Q: The target is a dodecin domain-containing protein from Rhodopila globiformis: MAVASVTKITAASADGFDAAVREGLERANKTLRNITGLHVMEQKASVNNGKISEYRVTMEVTFILES

The starting binder is a nanobody, numbered sequentially along its chain: DVQLVESGGGLVHPGGSLRLSCAASGRTFRIMTMGWFRQAPGKDREFVAAIQLRIGDTYYADSVQGRFTISRDNDKNSVYLQMNSLKPEDTAVYYCAADNNLFPEKDPREYDYWGRGTQVTVSS

In silico complex, binder last:
């Protein structure tokens, strides 16, 4: 029996929001099987001395639970 | 709707041990992370420890690393915090927290579900 489920991930990168998404998904793939999609909920950036020091995303990852 | 109930707090002498329990009930399939925060009088709520419920990875604040151990019993929807070598600075209300985050966060604002807290007092 397969069930679609959703979990939340926060990820960060110095290289941009797209890099943060890729790193977050890569980490999630090591923990979850059957990831089918993601939905970016929030993008935030930290600023230090007038420059962005960190790009942070919060996203929901959809995956299939196998029973 | 998830409810969290803590137990196991109390008074203990420095160097002693306590074991806290947190039982989750309700729609527990929504939780991926459970953990513990604490709040001393006049201070902000701070991260203590968390466990990722799917794979069992554990995370600790630096101040408790090596002294506290978090564990889980998924059949009982419960987590436990074994607190050893307790110090007076460990005195606080300990709160159980839970969320649908795949990986534990240290920021209390990232947790949706909270217990009412249990008092831990370390005093001679």

Where do the two meet?

A: The structures and outcomes here are all computed predictions, plausible but untested by experiment. The site spans a target strand around V6 to T10, a helix carrying R27, A28 and T31, and nearby L32 and F63.

In the binder's CDR3, N100 and L102 hydrogen-bond along the strand, L102 and F103 lie against the helix, and D99 forms a salt bridge with target K8. M32 in CDR1 rests on target T7 and F63, while R54 and I55 in CDR2 meet target L32 and T31, respectively. Each trial makes replacements in the binder and is compared with the best design so far, called the reference.

Q: What do N100→E and F103→L do to binding?

A: They are predicted to weaken it. Binder N100 hydrogen-bonds to the target strand, and F103 covers R27, A28 and T31 on the helix. The variant cannot be placed reliably, so its contacts are unknown. Glutamate lacks asparagine's side-chain hydrogen-bond donor and leucine is smaller than phenylalanine; either could matter.

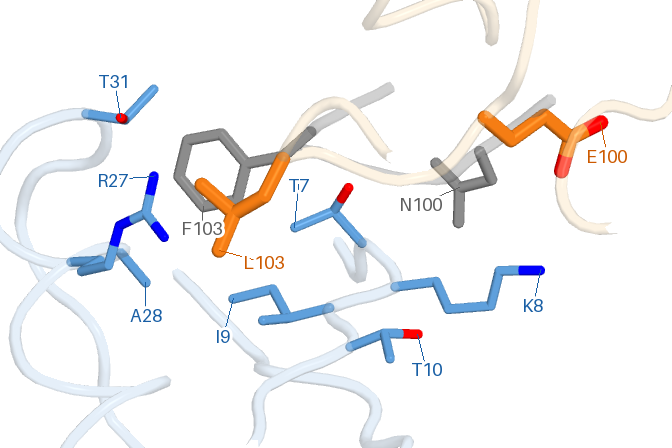
N100→E and F103→L near target T7, K8, R27 and T31, with old side chains gray, new ones orange and target residues blue. Each close-up shows one of several predicted models, with close polar atoms joined by dashes; the text follows the consensus of the predictions, so the two can differ.

Q: Is the variant with Y59→F and D99→E a stronger binder?

A: No, it is modelled as weaker. Binder Y59, which grazes target R27, gives up its hydroxyl, and the acid paired with target K8 grows longer. Both changes are conservative, but no dependable binding geometry emerges to show which does the harm.

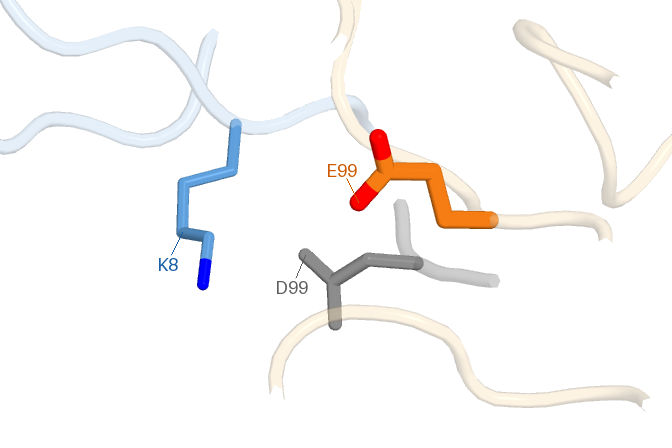
D99→E beside target K8.

Q: Would a variant with I55→L and F103→L bind better or worse than the reference?

A: Worse, by prediction. Binder I55 and F103 both lean on target T31, so reshaping them together may spoil the fit against the helix. The variant's position is too uncertain to confirm this.

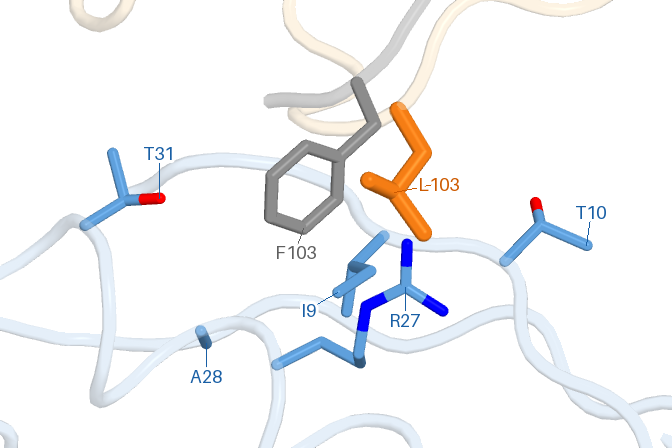
F103→L near target R27, A28 and T31.

Q: How do N101→Y and E105→Q affect this binder?

A: The variant probably outperforms the reference. Binder N101 only skims target T7 and K8, whereas tyrosine lies across K8, I9, T10 and T58. Its broad ring plausibly buries more of the strand surface, outweighing N100's lost packing against T7. Binder residue 105 just brushes target T10 either way. The contacts point to the tyrosine, but the replacements come together, and both are carried forward.

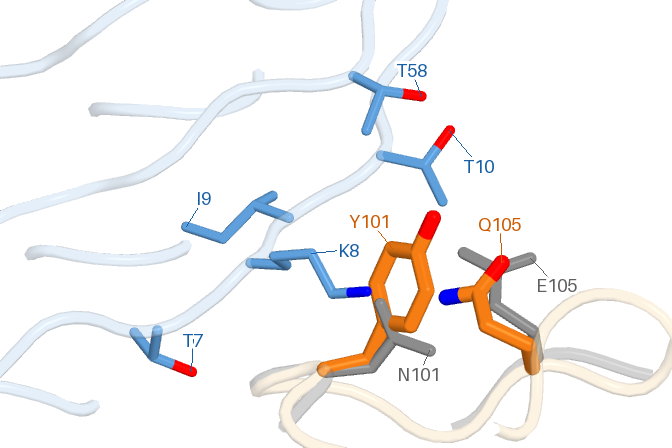
N101→Y and E105→Q near target K8, I9, T10 and T58.

Q: Does the D99→S variant bind less or more avidly than the reference?

A: More avidly, the predictions say. In this reference, binder D99 has only a marginal contact with target K8 in place of the starting salt bridge. Serine makes no lasting contact, but neighboring N100 gains a hydrogen bond to the K8 backbone. A small, neutral residue may let the loop settle closer to the strand. S99 is kept.

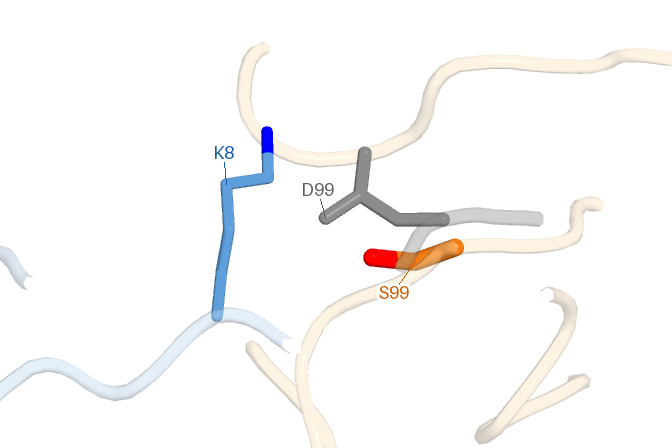
D99→S beside target K8.

Q: What do M32→F and R54→I do to binding?

A: They are predicted to weaken it greatly. Binder M32 sits against target T7 and F63, and R54 against target L32. Arginine's long chain may reach that leucine where a short, branched isoleucine cannot. With no trustworthy placement for the variant, however, neither replacement can be singled out.

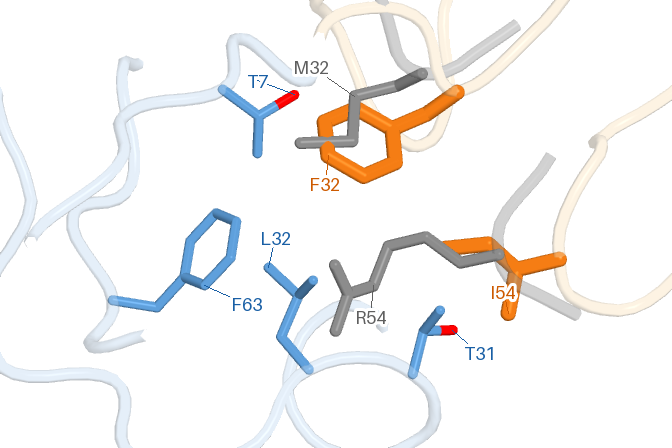
M32→F and R54→I near target T7, T31, L32 and F63.

Q: Is the variant with R54→Y and Y101→I a stronger binder?

A: No, it is expected to be far weaker. The changes remove the arginine lying on target L32 and the ring covering target K8, I9 and T58. The model finds no convincing arrangement for this complex, so either loss, or both, could be responsible.

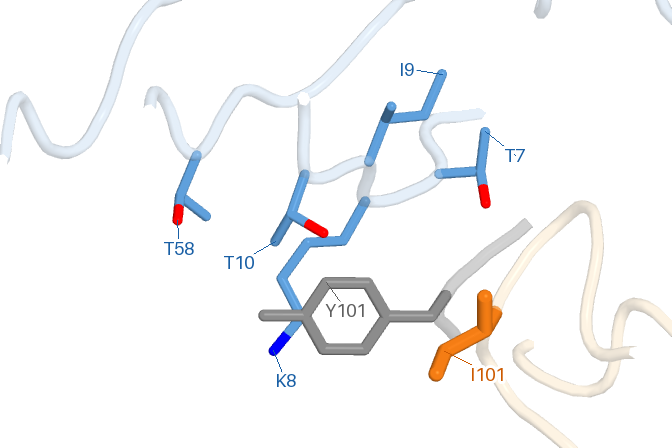
Y101→I near target K8, I9 and T58.

Q: Would a variant with M32→F and T33→S bind better or worse?

A: Better than the reference, as modelled. Binder F32 takes over methionine's contacts with target T7 and F63, where a rigid ring may fit more snugly, and F103 gains contact with target I9. Binder residue 33 has no consistent contact before or after, so any contribution is probably indirect. Both replacements are kept. Phenylalanine is evidently acceptable here, which casts suspicion on R54→I in the earlier pairing.

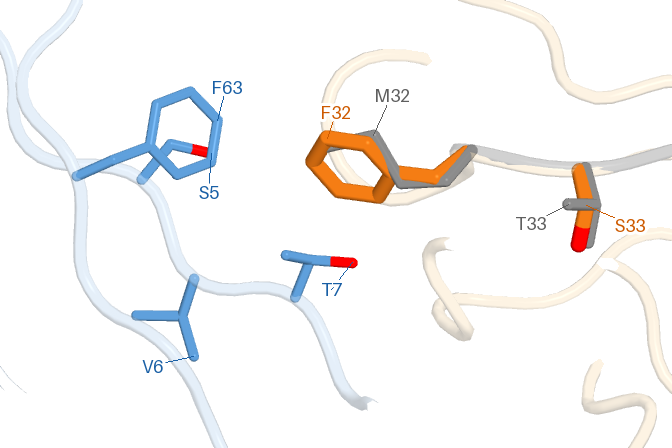
M32→F and T33→S near target V6, T7 and F63.

Q: How does F32→L affect the binder?

A: The variant probably underperforms the reference by a wide margin. Leucine still meets target T7 but loses F63, which both methionine and phenylalanine reach. Hydrophobic character alone seems insufficient; length and shape appear to matter too.

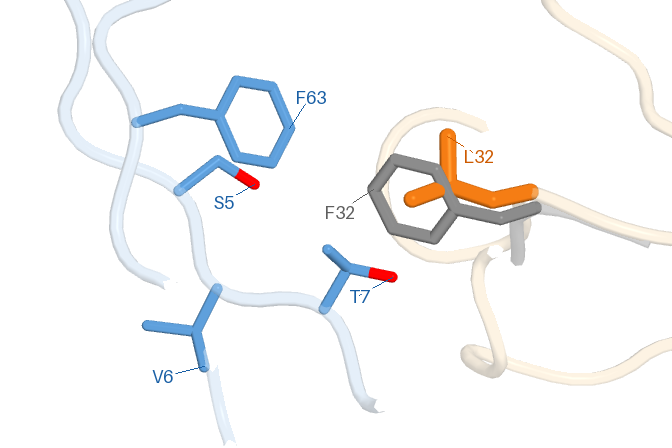
F32→L near target T7 and F63.

Q: Does the F32→S variant bind less or more avidly than the reference?

A: Less avidly, by prediction. Serine trades packing against target T7 and F63 for a hydrogen bond to T7. Binder N100 also loses its side-chain bond to the target K8 backbone, and F103 loses target I9. The new bond may explain why serine costs less than leucine, though neither reaches F63.

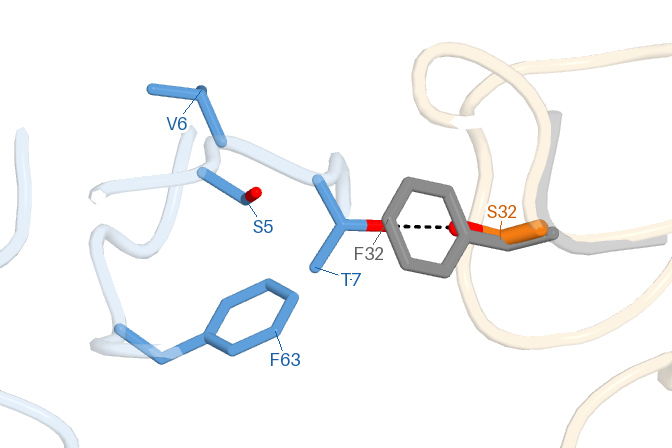
F32→S near target T7 and F63.

Q: What do Q52→S and I55→D do to binding?

A: They are predicted to strengthen it. Binder I55 simply rests on target T31, while aspartate keeps that contact and adds a hydrogen bond. Threonine offers both a methyl and a hydroxyl, so a short polar partner plausibly suits it. Serine at binder position 52 gives up glutamine's faint contact with T31, and F32 now also reaches target V6. The credit cannot be divided, and both replacements go forward.

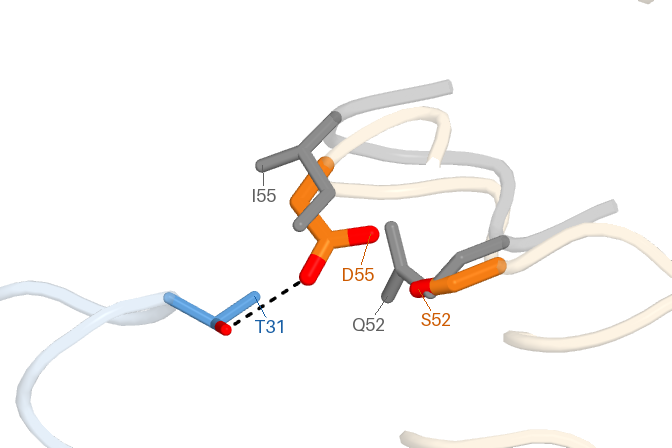
Q52→S and I55→D near target T31.

Q: Is the variant with Y101→F and L102→F a stronger binder?

A: No, it is computed to be much weaker. Binder L102 fits between strand and helix, touching target T7, I9, A28, T31 and L32, while its backbone bonds to T7 and K8. A ring may be too bulky there. Y101 also loses its hydroxyl, and the variant has no reliable placement, so crowding remains an inference.

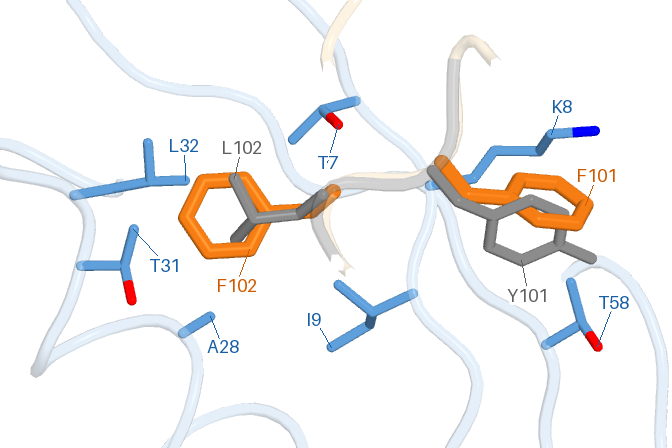
Y101→F and L102→F, overlaid on the reference's pose, near target K8, I9, A28 and L32.

Q: Would a variant with N100→W and F103→D bind better or worse?

A: Far worse than the reference, the model suggests. Tryptophan cannot readily copy the bonds from binder N100's small amide to the backbone of target V6 and K8. Aspartate puts a charge where F103 covers target I9, R27 and T31. Either could be disruptive, and where this variant would sit is unresolved.

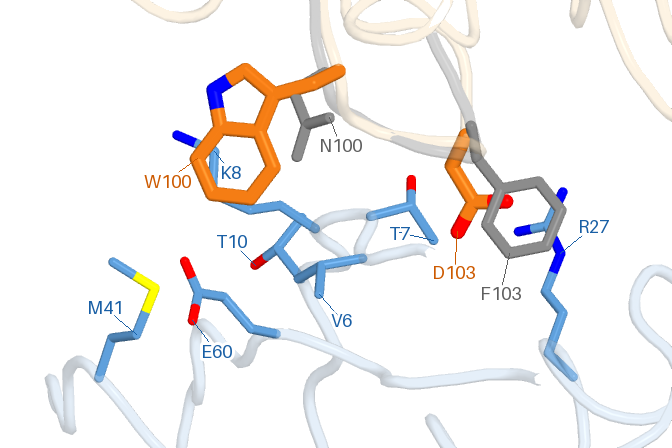
N100→W and F103→D, overlaid on the reference's pose, near target V6, T7, K8 and R27.

Q: How does F103→L alone affect the binder?

A: The variant probably underperforms the reference. Leucine retains target R27 but loses I9 and T31. Binder R54 also loses target L32, L102 loses I9, and N100 loses its side-chain bond to the K8 backbone. The ring seems to brace the wider interface, so its removal may have contributed in both earlier trials containing this replacement.

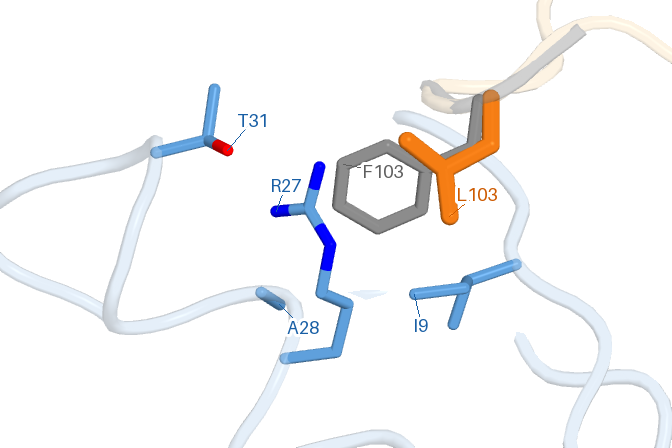
F103→L near target I9, R27, A28 and T31.

Q: Does the F29→Y variant bind less or more avidly than the reference?

A: About equally avidly, by prediction. Binder F29 in CDR1 has no persistent target contact, and tyrosine only brushes target S5. The added hydroxyl seems too peripheral to matter, so F29 stays.

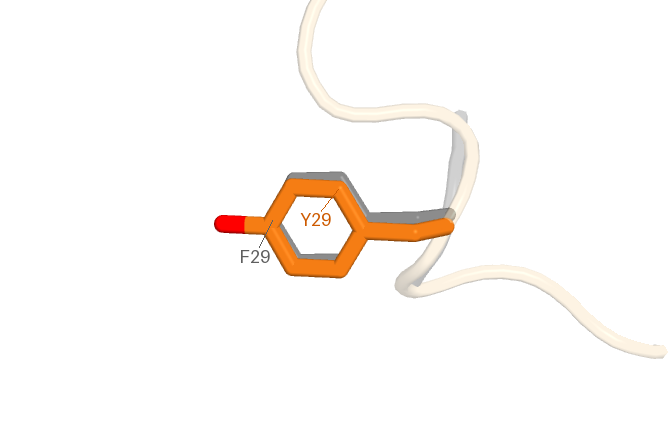
F29→Y, with no target residue close enough to draw.

Q: What do D55→N and Y101→K do to binding?

A: They are predicted to weaken it sharply. Binder N55 preserves both the hydrogen bond and the packing with target T31. K101 loses target I9 and T58 and keeps only K8, a like charge. Binder N100 gains packing against K8 but loses it against T7, along with its side-chain bonds to the V6 and K8 backbone. The lysine is the likelier cause, though it is not tested alone.

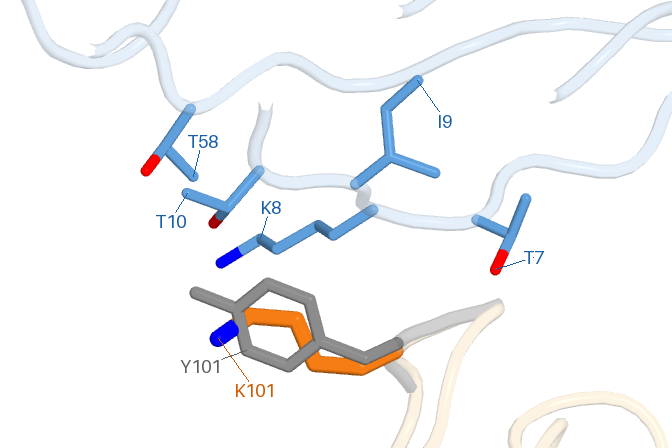
Y101→K near target K8, I9 and T58.

Q: Is the variant with Y101→N and Q105→E a stronger binder?

A: No, restoring these starting residues gives a far weaker predicted binder. Binder N101 holds target K8 but not I9 or T58, while residue 105 remains at the fringe of target T10. Binder F32 also loses target V6, and N100 its side-chain bond to the K8 backbone. This again suggests that the tyrosine matters, although the returning negative charge could contribute.

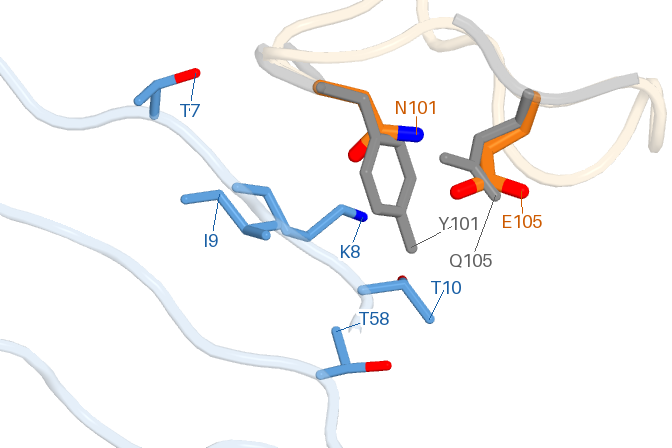
Y101→N and Q105→E near target K8, I9, T10 and T58.

Q: Which design is best overall?

A: The one combining M32→F, T33→S, Q52→S, I55→D, D99→S, N101→Y and E105→Q. It has a confidently modelled interface and is predicted to bind far better than the starting nanobody.

Its sequence is: DVQLVESGGGLVHPGGSLRLSCAASGRTFRIFSMGWFRQAPGKDREFVAAISLRDGDTYYADSVQGRFTISRDNDKNSVYLQMNSLKPEDTAVYYCAASNYLFPQKDPREYDYWGRGTQVTVSS

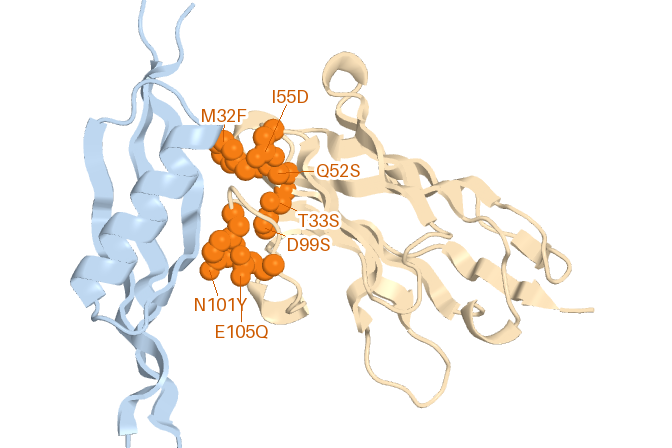
The final complex, with the target pale blue, the binder pale orange and side chains that differ from the start as orange spheres.

Q: What does this target want from a binder?

A: The predictions favor a CDR3 that hydrogen-bonds along the target strand and fills the space beside the helix. Binder N100 supplies a small amide for the backbone of target V6 and K8, Y101 a broad ring over K8, I9 and T58, L102 a compact hydrophobe between strand and helix, and F103 a ring against I9, R27 and T31. Just before them, serine is preferred to aspartate at position 99.

Around that core, they favor phenylalanine at binder position 32 to reach target F63, and a short hydrogen-bonding residue at 55 for target T31. In the final model, binder R54 lies against target L32 and F63, and Y59 hydrogen-bonds to target R27.

The clearest things to avoid are leucine or serine at binder position 32 and leucine at 103. Replacing R54, N100 or Y101, or enlarging L102, also looks unfavorable, although that evidence comes only from paired replacements.